# An antibody Fv against a bacterial RNA-binding protein

The site on this bacterial RNA-binding protein posed a mixed chemical problem. Exposed aromatic and methionine side chains lay among acids, arginines and cysteine-bearing loops, so a binder had to cover greasy surface while satisfying the polar groups beside it.

Target sequence: MAQTEHNDVILESTITCPHCGHQQLERMPVNACVHFYDCVGCGQMLRPRPGDCCVFCSYGSVKCPSCQ

Starting Fv: VH: EVQLVESGPALVKPTQTLTLTCSFSGFSLDDENVFLSWIRQPPGKALEWLALILHFEGEDYITYSSSLKTRLTISKDTSKSQVVLTMTNMDPVDTATYYCARTYPKNPGEGSAFDLWGRGTLVTVSS VL: QPVLTQPPSASGTPGQRVTISCSGSSSNIGRSYVSWYQQVPGTAPKLLIYGNSNRASGVPDRFSGSKSATSASLAISGLQSEDEADYYCAARDLSLGSEMVFGGGTKLTVL

Modelled complex:
């Protein structure tokens, strides 16, 4: 779920699990990077792909706040 | 065998920097799906998570407790099978047993668990 | 101040069933898996339950865990004297990134 307003930080991002396809809307923390995340659907631990700073950058519809 | 051993000074004076070492054996920190955390417990009080480090696909990921992050640094030395925690500006309220603990998420849900703990090392900040 | 709330104490007699609650929020227990630890005084914590309800290797089946919404529960059936210990719940808190948070602990006394 991407929502774009110029100059605004977007805090909602939908993670799509690469293992099971489950989609989960999350509100991203502004002051912390999420380096790993348990999939709500299957329980597998998600980690950022190489080069990404957080799980939202890898699997989210919107990048984490620090990368916006 | 698989184990974790904490080491460091038993006594530290206020304002000094604490350095703790976790020596591990029986697994590789550079192995995927393994991370180490530091957790402390003041005498008679609850457990408090401090920091973690993991290595994944050529990169290290580090997370600190938000309340203590300005005082903490975690690093690793894979050639020595060690993880090191430093904590600056020690205060008597930091007196605690400090534990090293492992997360090894082979099964769903294990990523939010500590399956192996060291015996802990008591650090007293002088009264 | 622990993020997860547990009763500070619980008690039972041998053979009874005891439950220990752990209350959290939508950012931790509501989004993440709960783990439980037993700590015998003077020793390191030991993993009892992971993934809300799965027993760790070697843990007797009289220990069980469950989760509902933002709360979790540890149950001990057939209570034994060696179960006297401190018990802690833990979960990851998404609002804090990847931090783990613990309950305040419950001292279980076997009468």
């Amino acid at each position: 779920m991407a929502q774009t307003e110029h100059n605004d930080v977007i805090l909602e991002s939908t993670i799509t699990c690469p293992h099971c396809g489950h989609q989960q809307l999350e509100r991203m923390p502004v002051n912390a990077c999420v380096h790993f995340y348990d999939c709500v659907g299957c329980g597998q631990m998600l980690r950022p792909r190489p080069g990404d700073c957080c799980v939202f950058c890898s699997y989210g519809s919107v990048k984490c706040p620090s990368c916006q | 065998e698989v184990q974790l051993v904490e080491s460091g000074p038993a006594l530290v004076k206020p304002t000094q920097t604490l350095t703790l070492t976790c020596s591990f054996s029986g697994f590789s920190l550079d192995d995927e799906n393994v991370f180490l955390s530091w957790i402390r417990q003041p005498p008679g009080k609850a457990l408090e998570w401090l920091a973690l480090i993991l290595h994944f696909e050529g990169e290290d990921y580090i997370t600190y407790s938000s309340s203590l992050k300005t005082r903490l640094t975690i690093s690793k030395d894979t050639s020595k099978s060690q993880v090191v925690l430093t904590m600056t500006n020690m205060d008597p309220v930091d007196t605690a047993t400090y534990y090293c603990a492992r997360t090894y998420p082979k099964n769903p849900g294990e990523g939010s668990a500590f399956d192996l703990w060291g015996r802990g090392t008591l650090v007293t900040v002088s009264s | 101040q622990p993020v997860l709330t547990q009763p500070p104490s619980a008690s039972g007699t041998p053979g009874q069933r005891v439950t220990i609650s752990c209350s959290g929020s939508s950012s931790n227990i509501g989004r993440s898996y709960v783990s439980w630890y037993q700590q015998v005084p003077g020793t390191a914590p030991k993993l009892l339950i992971y993934g809300n309800s799965n027993r760790a290797s070697g843990v007797p089946d009289r220990f069980s865990g469950s989760k509902s919404a933002t709360s979790a529960s540890l149950a001990i059936s057939g209570l034994q004297s060696e179960d006297e210990a401190d018990y802690y719940c833990a979960a990851r808190d998404l609002s804090l990134g990847s931090e783990m948070v613990f309950g305040g602990g419950t001292k279980l006394t076997v009468l």

All structures and binding outcomes here were predicted by computation, and none was measured. Binder residues carry H: or L: for the heavy or light chain, and target residues have no prefix. Numbering is sequential along each chain and follows no antibody scheme. Each round modified the parent, meaning the best design so far.

## The acidic patch and the Phe36 surface

Round 1 tried H:Gly111His/L:Arg31Ile. The glycine, in CDR-H3, grazed Asp38 and Met45, while the CDR-L1 arginine formed a salt bridge with Glu26. The pair was annotated as affinity-reducing in the prediction. The histidine packed against both neighbours and hydrogen-bonded to Asp38, but the isoleucine left Glu26 and only brushed Asp38. Losing a polar partner for Glu26 may have outweighed the new bond.

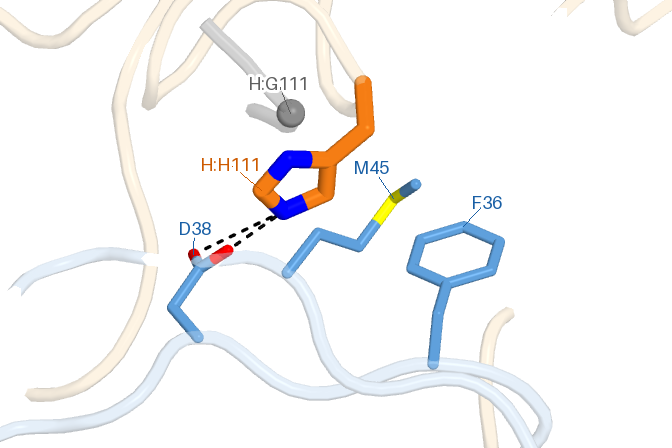
H:Gly111His beside Phe36, Asp38 and Met45, with the old side chain gray, the new one orange and target residues blue. In every panel, a dashed line is a polar contact in that particular model; the text counts only contacts that most of the models share.

Round 2 combined L:Tyr33Gly/L:Arg92Lys/L:Leu94Val. The tyrosine lay against Asp38 and Gly43 and bonded to the Gly43 backbone, the arginine rested on Phe36, and the leucine met Glu26 and Val34. Upon these replacements, the complex was predicted to form far less readily. No reliable binding geometry emerged. Trimming three contacting side chains together probably removed too much light-chain support.

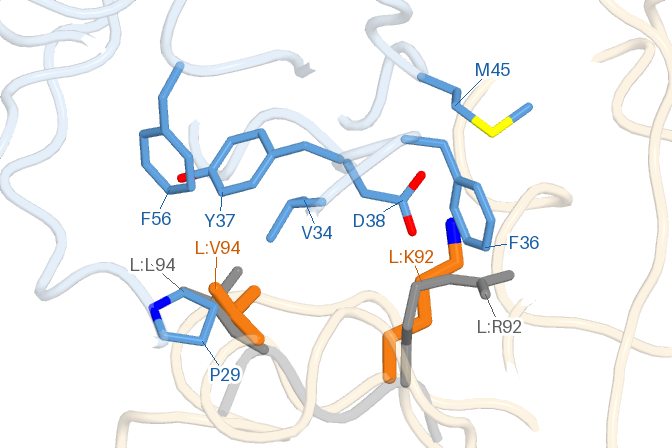
L:Leu94Val and L:Arg92Lys among target residues including Val34, Phe36 and Tyr37.

Round 3 introduced H:Leu52Asn/H:Tyr61Gly/L:Arg31Tyr. In CDR-H2, the leucine touched Phe36 and the tyrosine touched His35 and Pro48, while the light-chain arginine paired with Glu26. The modelled interface was plausibly less stable. The asparagine still met Phe36, but the glycine made no lasting contact, and L:Tyr31 turned to Tyr37 and the Asp38 backbone. Either the missing CDR-H2 ring or the departure from Glu26 could have been responsible.

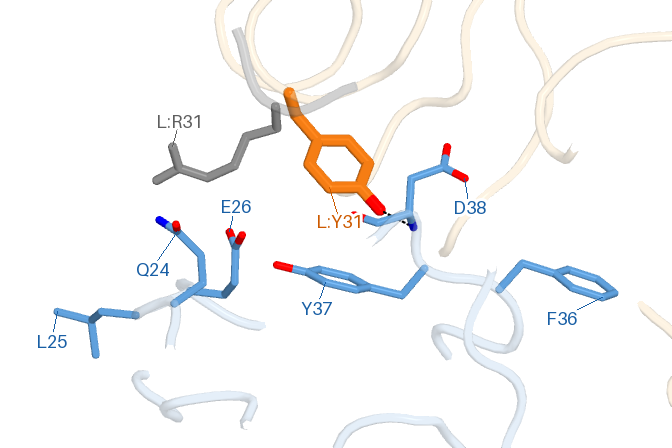
L:Arg31Tyr with nearby target residues including Glu26, Tyr37 and Asp38.

Round 4 tested H:Phe35Leu, at a CDR-H1 position that sat against Phe36 and Met45. The call was neutral for predicted binding, and the parent stayed. Leucine kept both contacts, suggesting that hydrophobic bulk sufficed here without an aromatic ring.

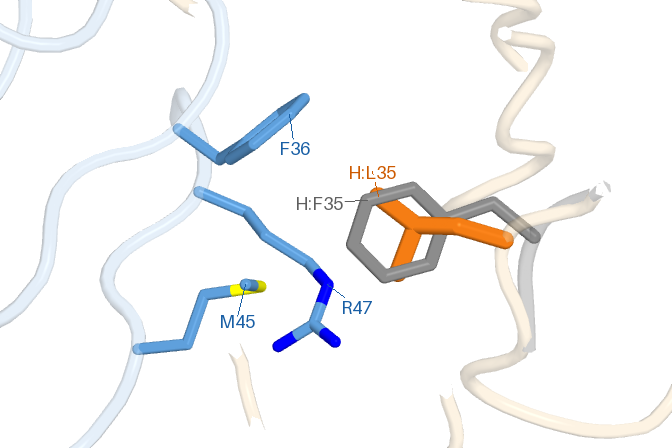
H:Phe35Leu next to Phe36, Met45 and Arg47.

Round 5 made H:Leu52Lys/H:Pro108Gln/L:Gly97Phe. The leucine contacted Phe36, the proline contacted Gly43, and the glycine skimmed Pro29, Ala32, Cys33 and Val34. Against the parent, the variant lost heavily on predicted affinity. It could not be placed on the target with confidence. A charge beside Phe36 or a large ring in the glycine's space might have disrupted the fit, but no contacts were available to check this.

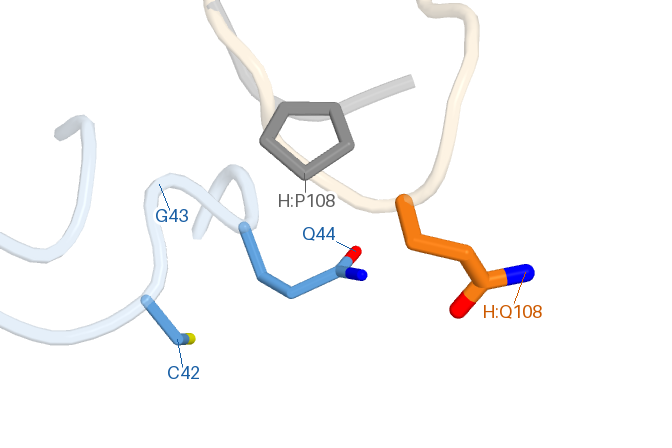
H:Pro108Gln, overlaid on the parent's pose, near Cys42, Gly43 and Gln44.

Round 6 paired H:Glu32Ser/L:Arg31Leu. The CDR-H1 glutamate only just reached Arg47, and the arginine held its salt bridge to Glu26. The computed annotation was affinity-reducing. The serine had no consistent partner, and the leucine lay against Glu26 without being able to bond to it. As in rounds 1 and 3, the acid's lost polar partner was a reasonable suspect, though never an isolated one.

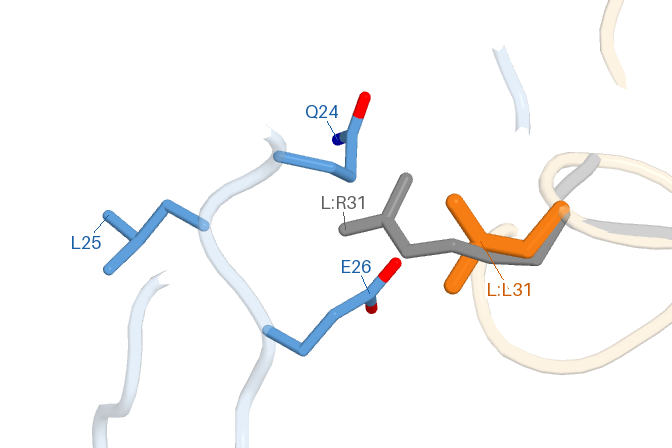
L:Arg31Leu beside Gln24, Leu25 and Glu26.

Round 7 tried H:Phe56Arg/L:Tyr33Phe/L:Leu94Val. The CDR-H2 phenylalanine leaned on Arg47, the tyrosine met Asp38 and bonded to the Gly43 backbone, and the leucine covered Glu26 and Val34. With these changes, the complex was expected to form less readily. The arginine engaged Pro48, L:Phe33 packed broadly but lacked the Gly43 bond, and the valine made only glancing contacts. The missing hydroxyl, the shorter side chain and a positive charge near Arg47 could each have contributed.

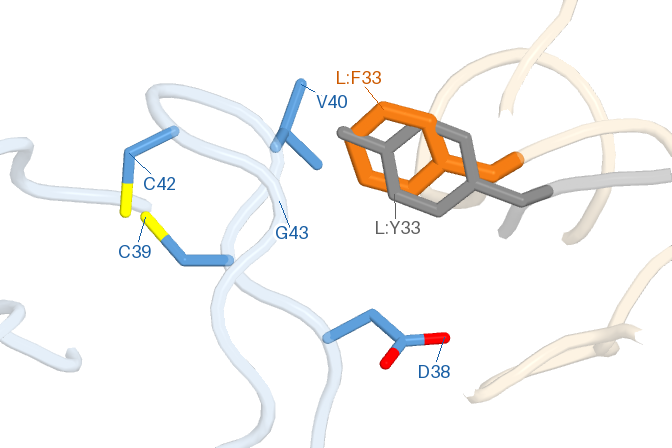
L:Tyr33Phe against Asp38, Cys39, Val40, Cys42 and Gly43.

## Around His35 and Glu26

Round 8 tested L:Ser98Asp in CDR-L3, where serine bonded to the backbone of His35 and Phe36 and rested against Phe36. The modelled interface was plausibly more stable, and this variant became the parent. Aspartate bonded to both the backbone and the side chain of His35 and packed against His35 and Phe36. Elsewhere, L:Tyr33 gained contacts with Cys39 and Val40, while heavy-chain contacts with Arg47 and Pro48 were lost. A carboxylate is a strong hydrogen-bond acceptor, which probably suited the donors of this loop.

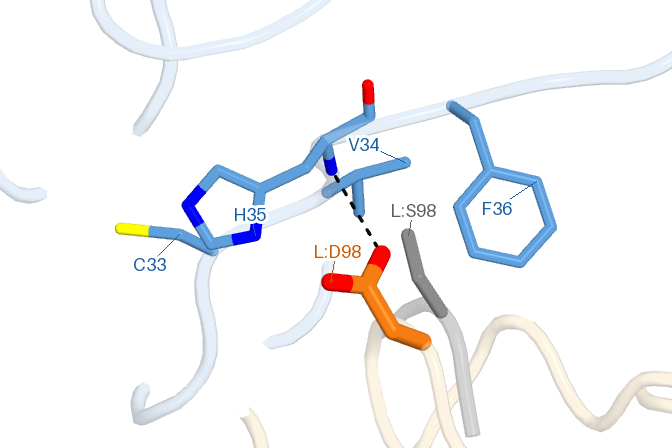
L:Ser98Asp beside Cys33, Val34, His35 and Phe36.

Round 9 combined H:Leu54Ala/L:Arg31Ser. The CDR-H2 leucine lightly touched His35, Phe36 and Arg47, and the arginine now bonded to the Leu25 backbone as well as pairing with Glu26. The pair was called a winner for predicted binding and was carried forward. The serine hydrogen-bonded to Glu26, and the alanine just grazed Phe36. L:Asp98 gained a bond to the Phe36 backbone as L:Arg92 drew away from that residue. Smaller side chains may have let the interface settle while Glu26 kept a partner.

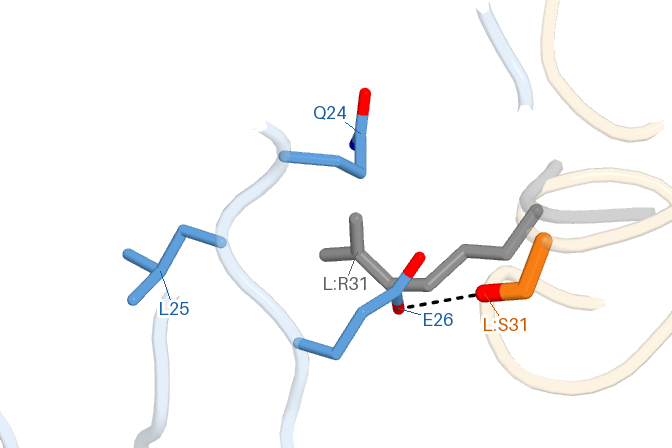
L:Arg31Ser near Gln24, Leu25 and Glu26.

Round 10 made H:Phe56Tyr, whose original ring lay against Arg47 and Pro48. Against the parent, the variant tied on predicted affinity and was not kept. Tyrosine packed against Arg47 alone, and its hydroxyl apparently found nothing useful to do.

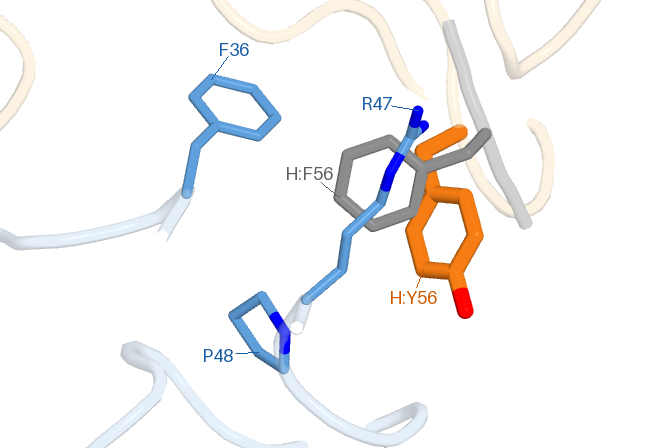
H:Phe56Tyr with Phe36, Arg47 and Pro48.

Round 11 introduced L:Gly97Asn/L:Asp98Ile. The glycine skirted the loop from Pro29 to Val34, and the aspartate touched Val34 and hydrogen-bonded to His35 and the Phe36 backbone. The prediction marked the pair as affinity-reducing. Asparagine reached Ala32, but isoleucine retained only packing against Phe36. A hydrocarbon side chain cannot accept hydrogen bonds, which likely explained at least part of the loss.

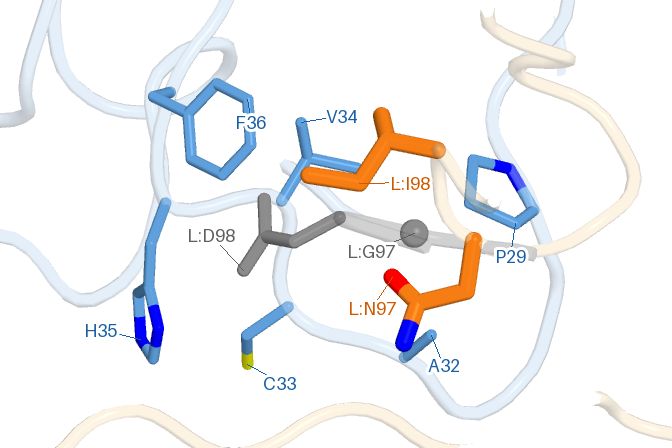
L:Asp98Ile and L:Gly97Asn along target residues including Ala32, His35 and Phe36.

Round 12 tried L:Ser31Tyr/L:Arg92Phe. The serine bonded to Glu26, and the arginine by now only brushed Phe36 and Met45. Upon these replacements, the complex was predicted to form far less readily. The tyrosine again went to Tyr37 and the Asp38 backbone, and the phenylalanine lay on Phe36. Bonds from H:Ser112 to Asp38 and from L:Tyr33 to Cys39 disappeared, so the added rings may have bought packing at the expense of a polar network.

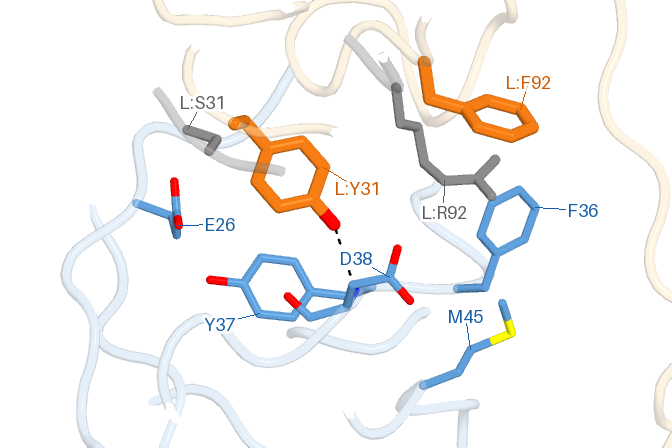
L:Ser31Tyr and L:Arg92Phe with Glu26, Phe36, Tyr37, Asp38 and Met45.

## CDR-L3 and CDR-H3

Round 13 tested L:Ser95Trp, where serine made slight contact with Pro29. The modelled interface was plausibly as stable as before, so the parent stayed. Tryptophan lay against Arg27, while H:Glu57 lost contact with Pro50. The new packing may have been too peripheral to matter.

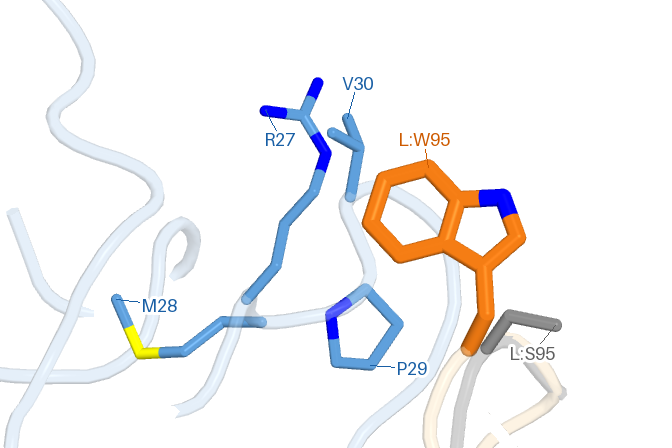
L:Ser95Trp beside Arg27, Met28, Pro29 and Val30.

Round 14 made H:Pro105Leu, at a CDR-H3 proline that scarcely reached Arg47. The call was neutral for expected binding, and proline was retained. Leucine packed against Met45, and H:Leu52 and H:Ala54 closed on Phe36. The contacts did not explain why this brought no gain.

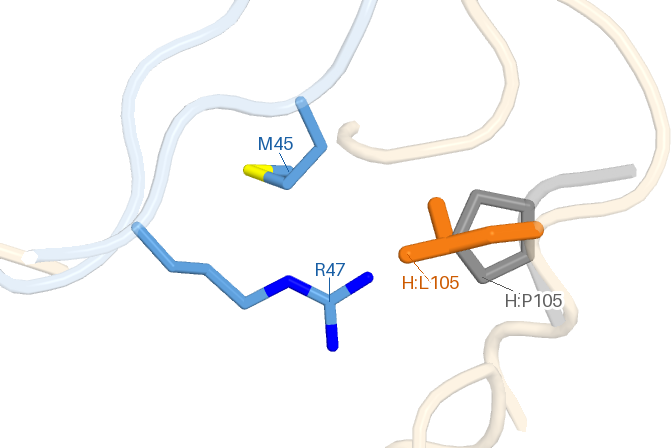
H:Pro105Leu near Met45 and Arg47.

Round 15 tried the reversion L:Asp98Ser. The aspartate lay along Val34, His35 and Phe36, bonding to the backbone there and to the His35 side chain. Against the parent, the variant lost on predicted affinity. Serine kept the backbone bonds but gave up the side-chain bond and the packing against Val34 and His35. Together with round 8, this suggested that aspartate's advantage lay in its fuller engagement of His35.

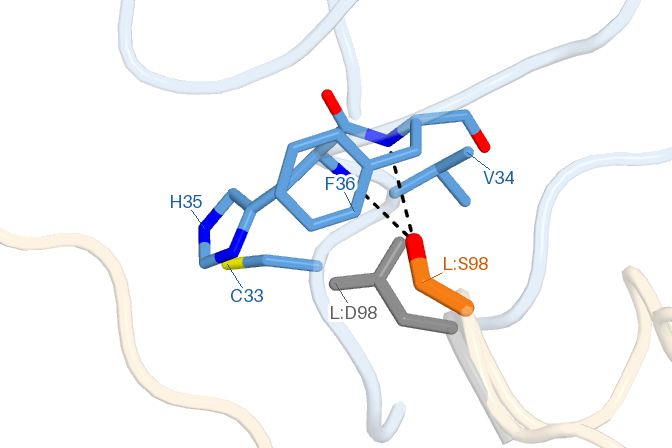
L:Asp98Ser beside Cys33, Val34, His35 and Phe36.

## The Arg47 loop and the rim of the site

Round 16 combined H:Glu32Arg/H:Phe56Met/L:Arg92Pro. The glutamate's backbone bonded to Arg47, the phenylalanine covered Arg47 and Pro48, and the arginine grazed Phe36 and Met45. The computed annotation was strongly affinity-reducing. No trustworthy arrangement of the complex was found. Proline might have distorted CDR-L3, or the new arginine might have repelled Arg47, but both ideas remained conjecture.

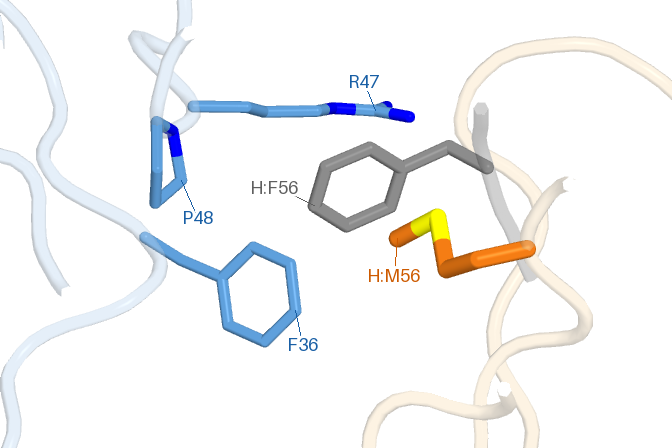
H:Phe56Met, overlaid on the parent's pose, near Phe36, Arg47 and Pro48.

Round 17 tested the reversion L:Ser31Arg, replacing the serine that bonded to Glu26. The complex was predicted to form as readily as before, and serine stayed. Arginine restored the salt bridge and touched Tyr37, so either hydrogen-bond donor seemed to satisfy Glu26. By inference, the gain in round 9 owed more to H:Leu54Ala.

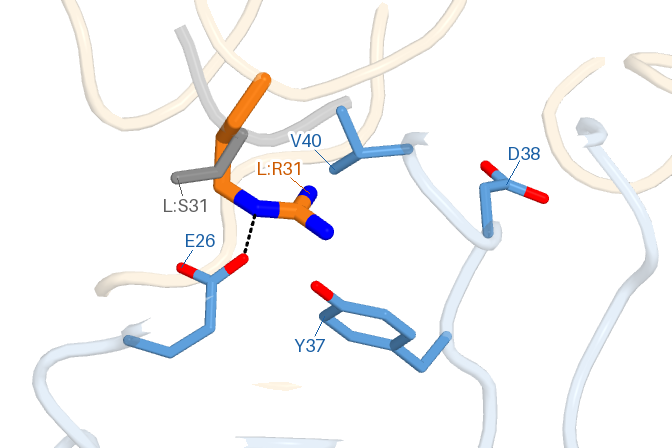
L:Ser31Arg with Glu26, Tyr37, Asp38 and Val40.

Round 18 introduced H:Phe35Ile/H:Phe56Tyr/H:Gly109Trp. H:Phe35 touched Phe36, Met45 and Arg47, H:Phe56 touched Arg47 and Pro48, and the CDR-H3 glycine shared a backbone-to-backbone bond with Gly43. The modelled interface was plausibly more stable, and all three replacements were kept. Isoleucine held Phe36 and Met45, while tyrosine packed against His35 and Arg47 and bonded to the backbone of Pro48 and Arg49. Tryptophan preserved the Gly43 bond and covered Val40 through Gly43. Elsewhere, L:Ser32 gained a bond to Asp38, and L:Asp98 lost its bond to the His35 side chain. Since H:Phe56Tyr alone had tied, the gain probably required the tryptophan's new surface, the isoleucine, or cooperation among the three.

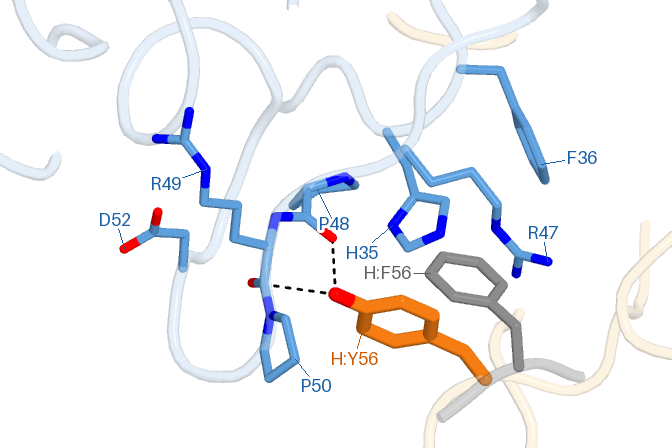
H:Phe56Tyr among target residues including His35, Arg47, Pro48 and Arg49.

## The whole interface

The best design came from round 18 and carried H:Phe35Ile/H:Leu54Ala/H:Phe56Tyr/H:Gly109Trp/L:Arg31Ser/L:Ser98Asp. It was predicted to bind far better than the starting Fv, with a confidently modelled interface.

Final Fv: VH: EVQLVESGPALVKPTQTLTLTCSFSGFSLDDENVILSWIRQPPGKALEWLALIAHYEGEDYITYSSSLKTRLTISKDTSKSQVVLTMTNMDPVDTATYYCARTYPKNPWEGSAFDLWGRGTLVTVSS VL: QPVLTQPPSASGTPGQRVTISCSGSSSNIGSSYVSWYQQVPGTAPKLLIYGNSNRASGVPDRFSGSKSATSASLAISGLQSEDEADYYCAARDLSLGDEMVFGGGTKLTVL

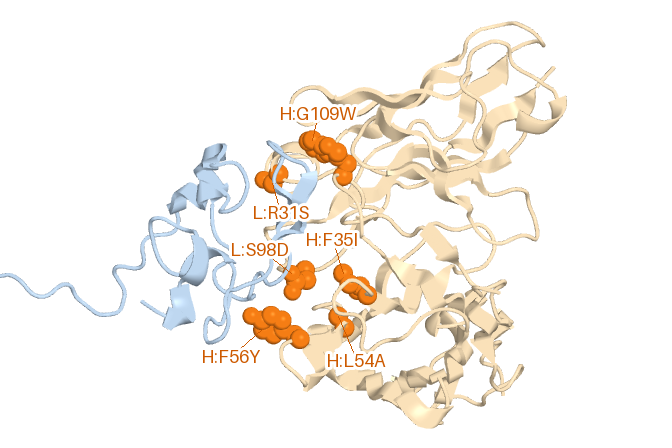
The final complex, with the target pale blue, the binder pale orange and side chains that differ from the start as orange spheres.

The predictions favored a hydrophobic centre bordered by hydrogen bonds. H:Ile35, H:Leu52 and H:Tyr61 surrounded Phe36, and H:Ile35 and H:Pro105 covered Met45. Aliphatic or aromatic bulk served at H:35, while a small residue appeared preferable at H:54. The best-isolated preference was for aspartate at L:98, against His35 and the adjoining backbone. At L:31, either serine or arginine supplied a donor for Glu26. Aromatic residues covered the flanking loops, with L:Tyr33 and H:Trp109 around Val40 to Gly43 and H:Tyr56 along Arg47, although the two heavy-chain rings improved the prediction only as part of a combination.

The predictions disfavored variants that left Glu26 without a polar partner, removed L:Asp98, trimmed L:Tyr33, L:Leu94 or H:Tyr61, made H:52 polar, or added positive charge near Arg47. Every variant that replaced L:Arg92 fared far worse. Apart from L:Asp98, these cautions came from combined replacements, so they identify risks without proving single causes. Extra packing at L:95 or H:105 brought no predicted benefit.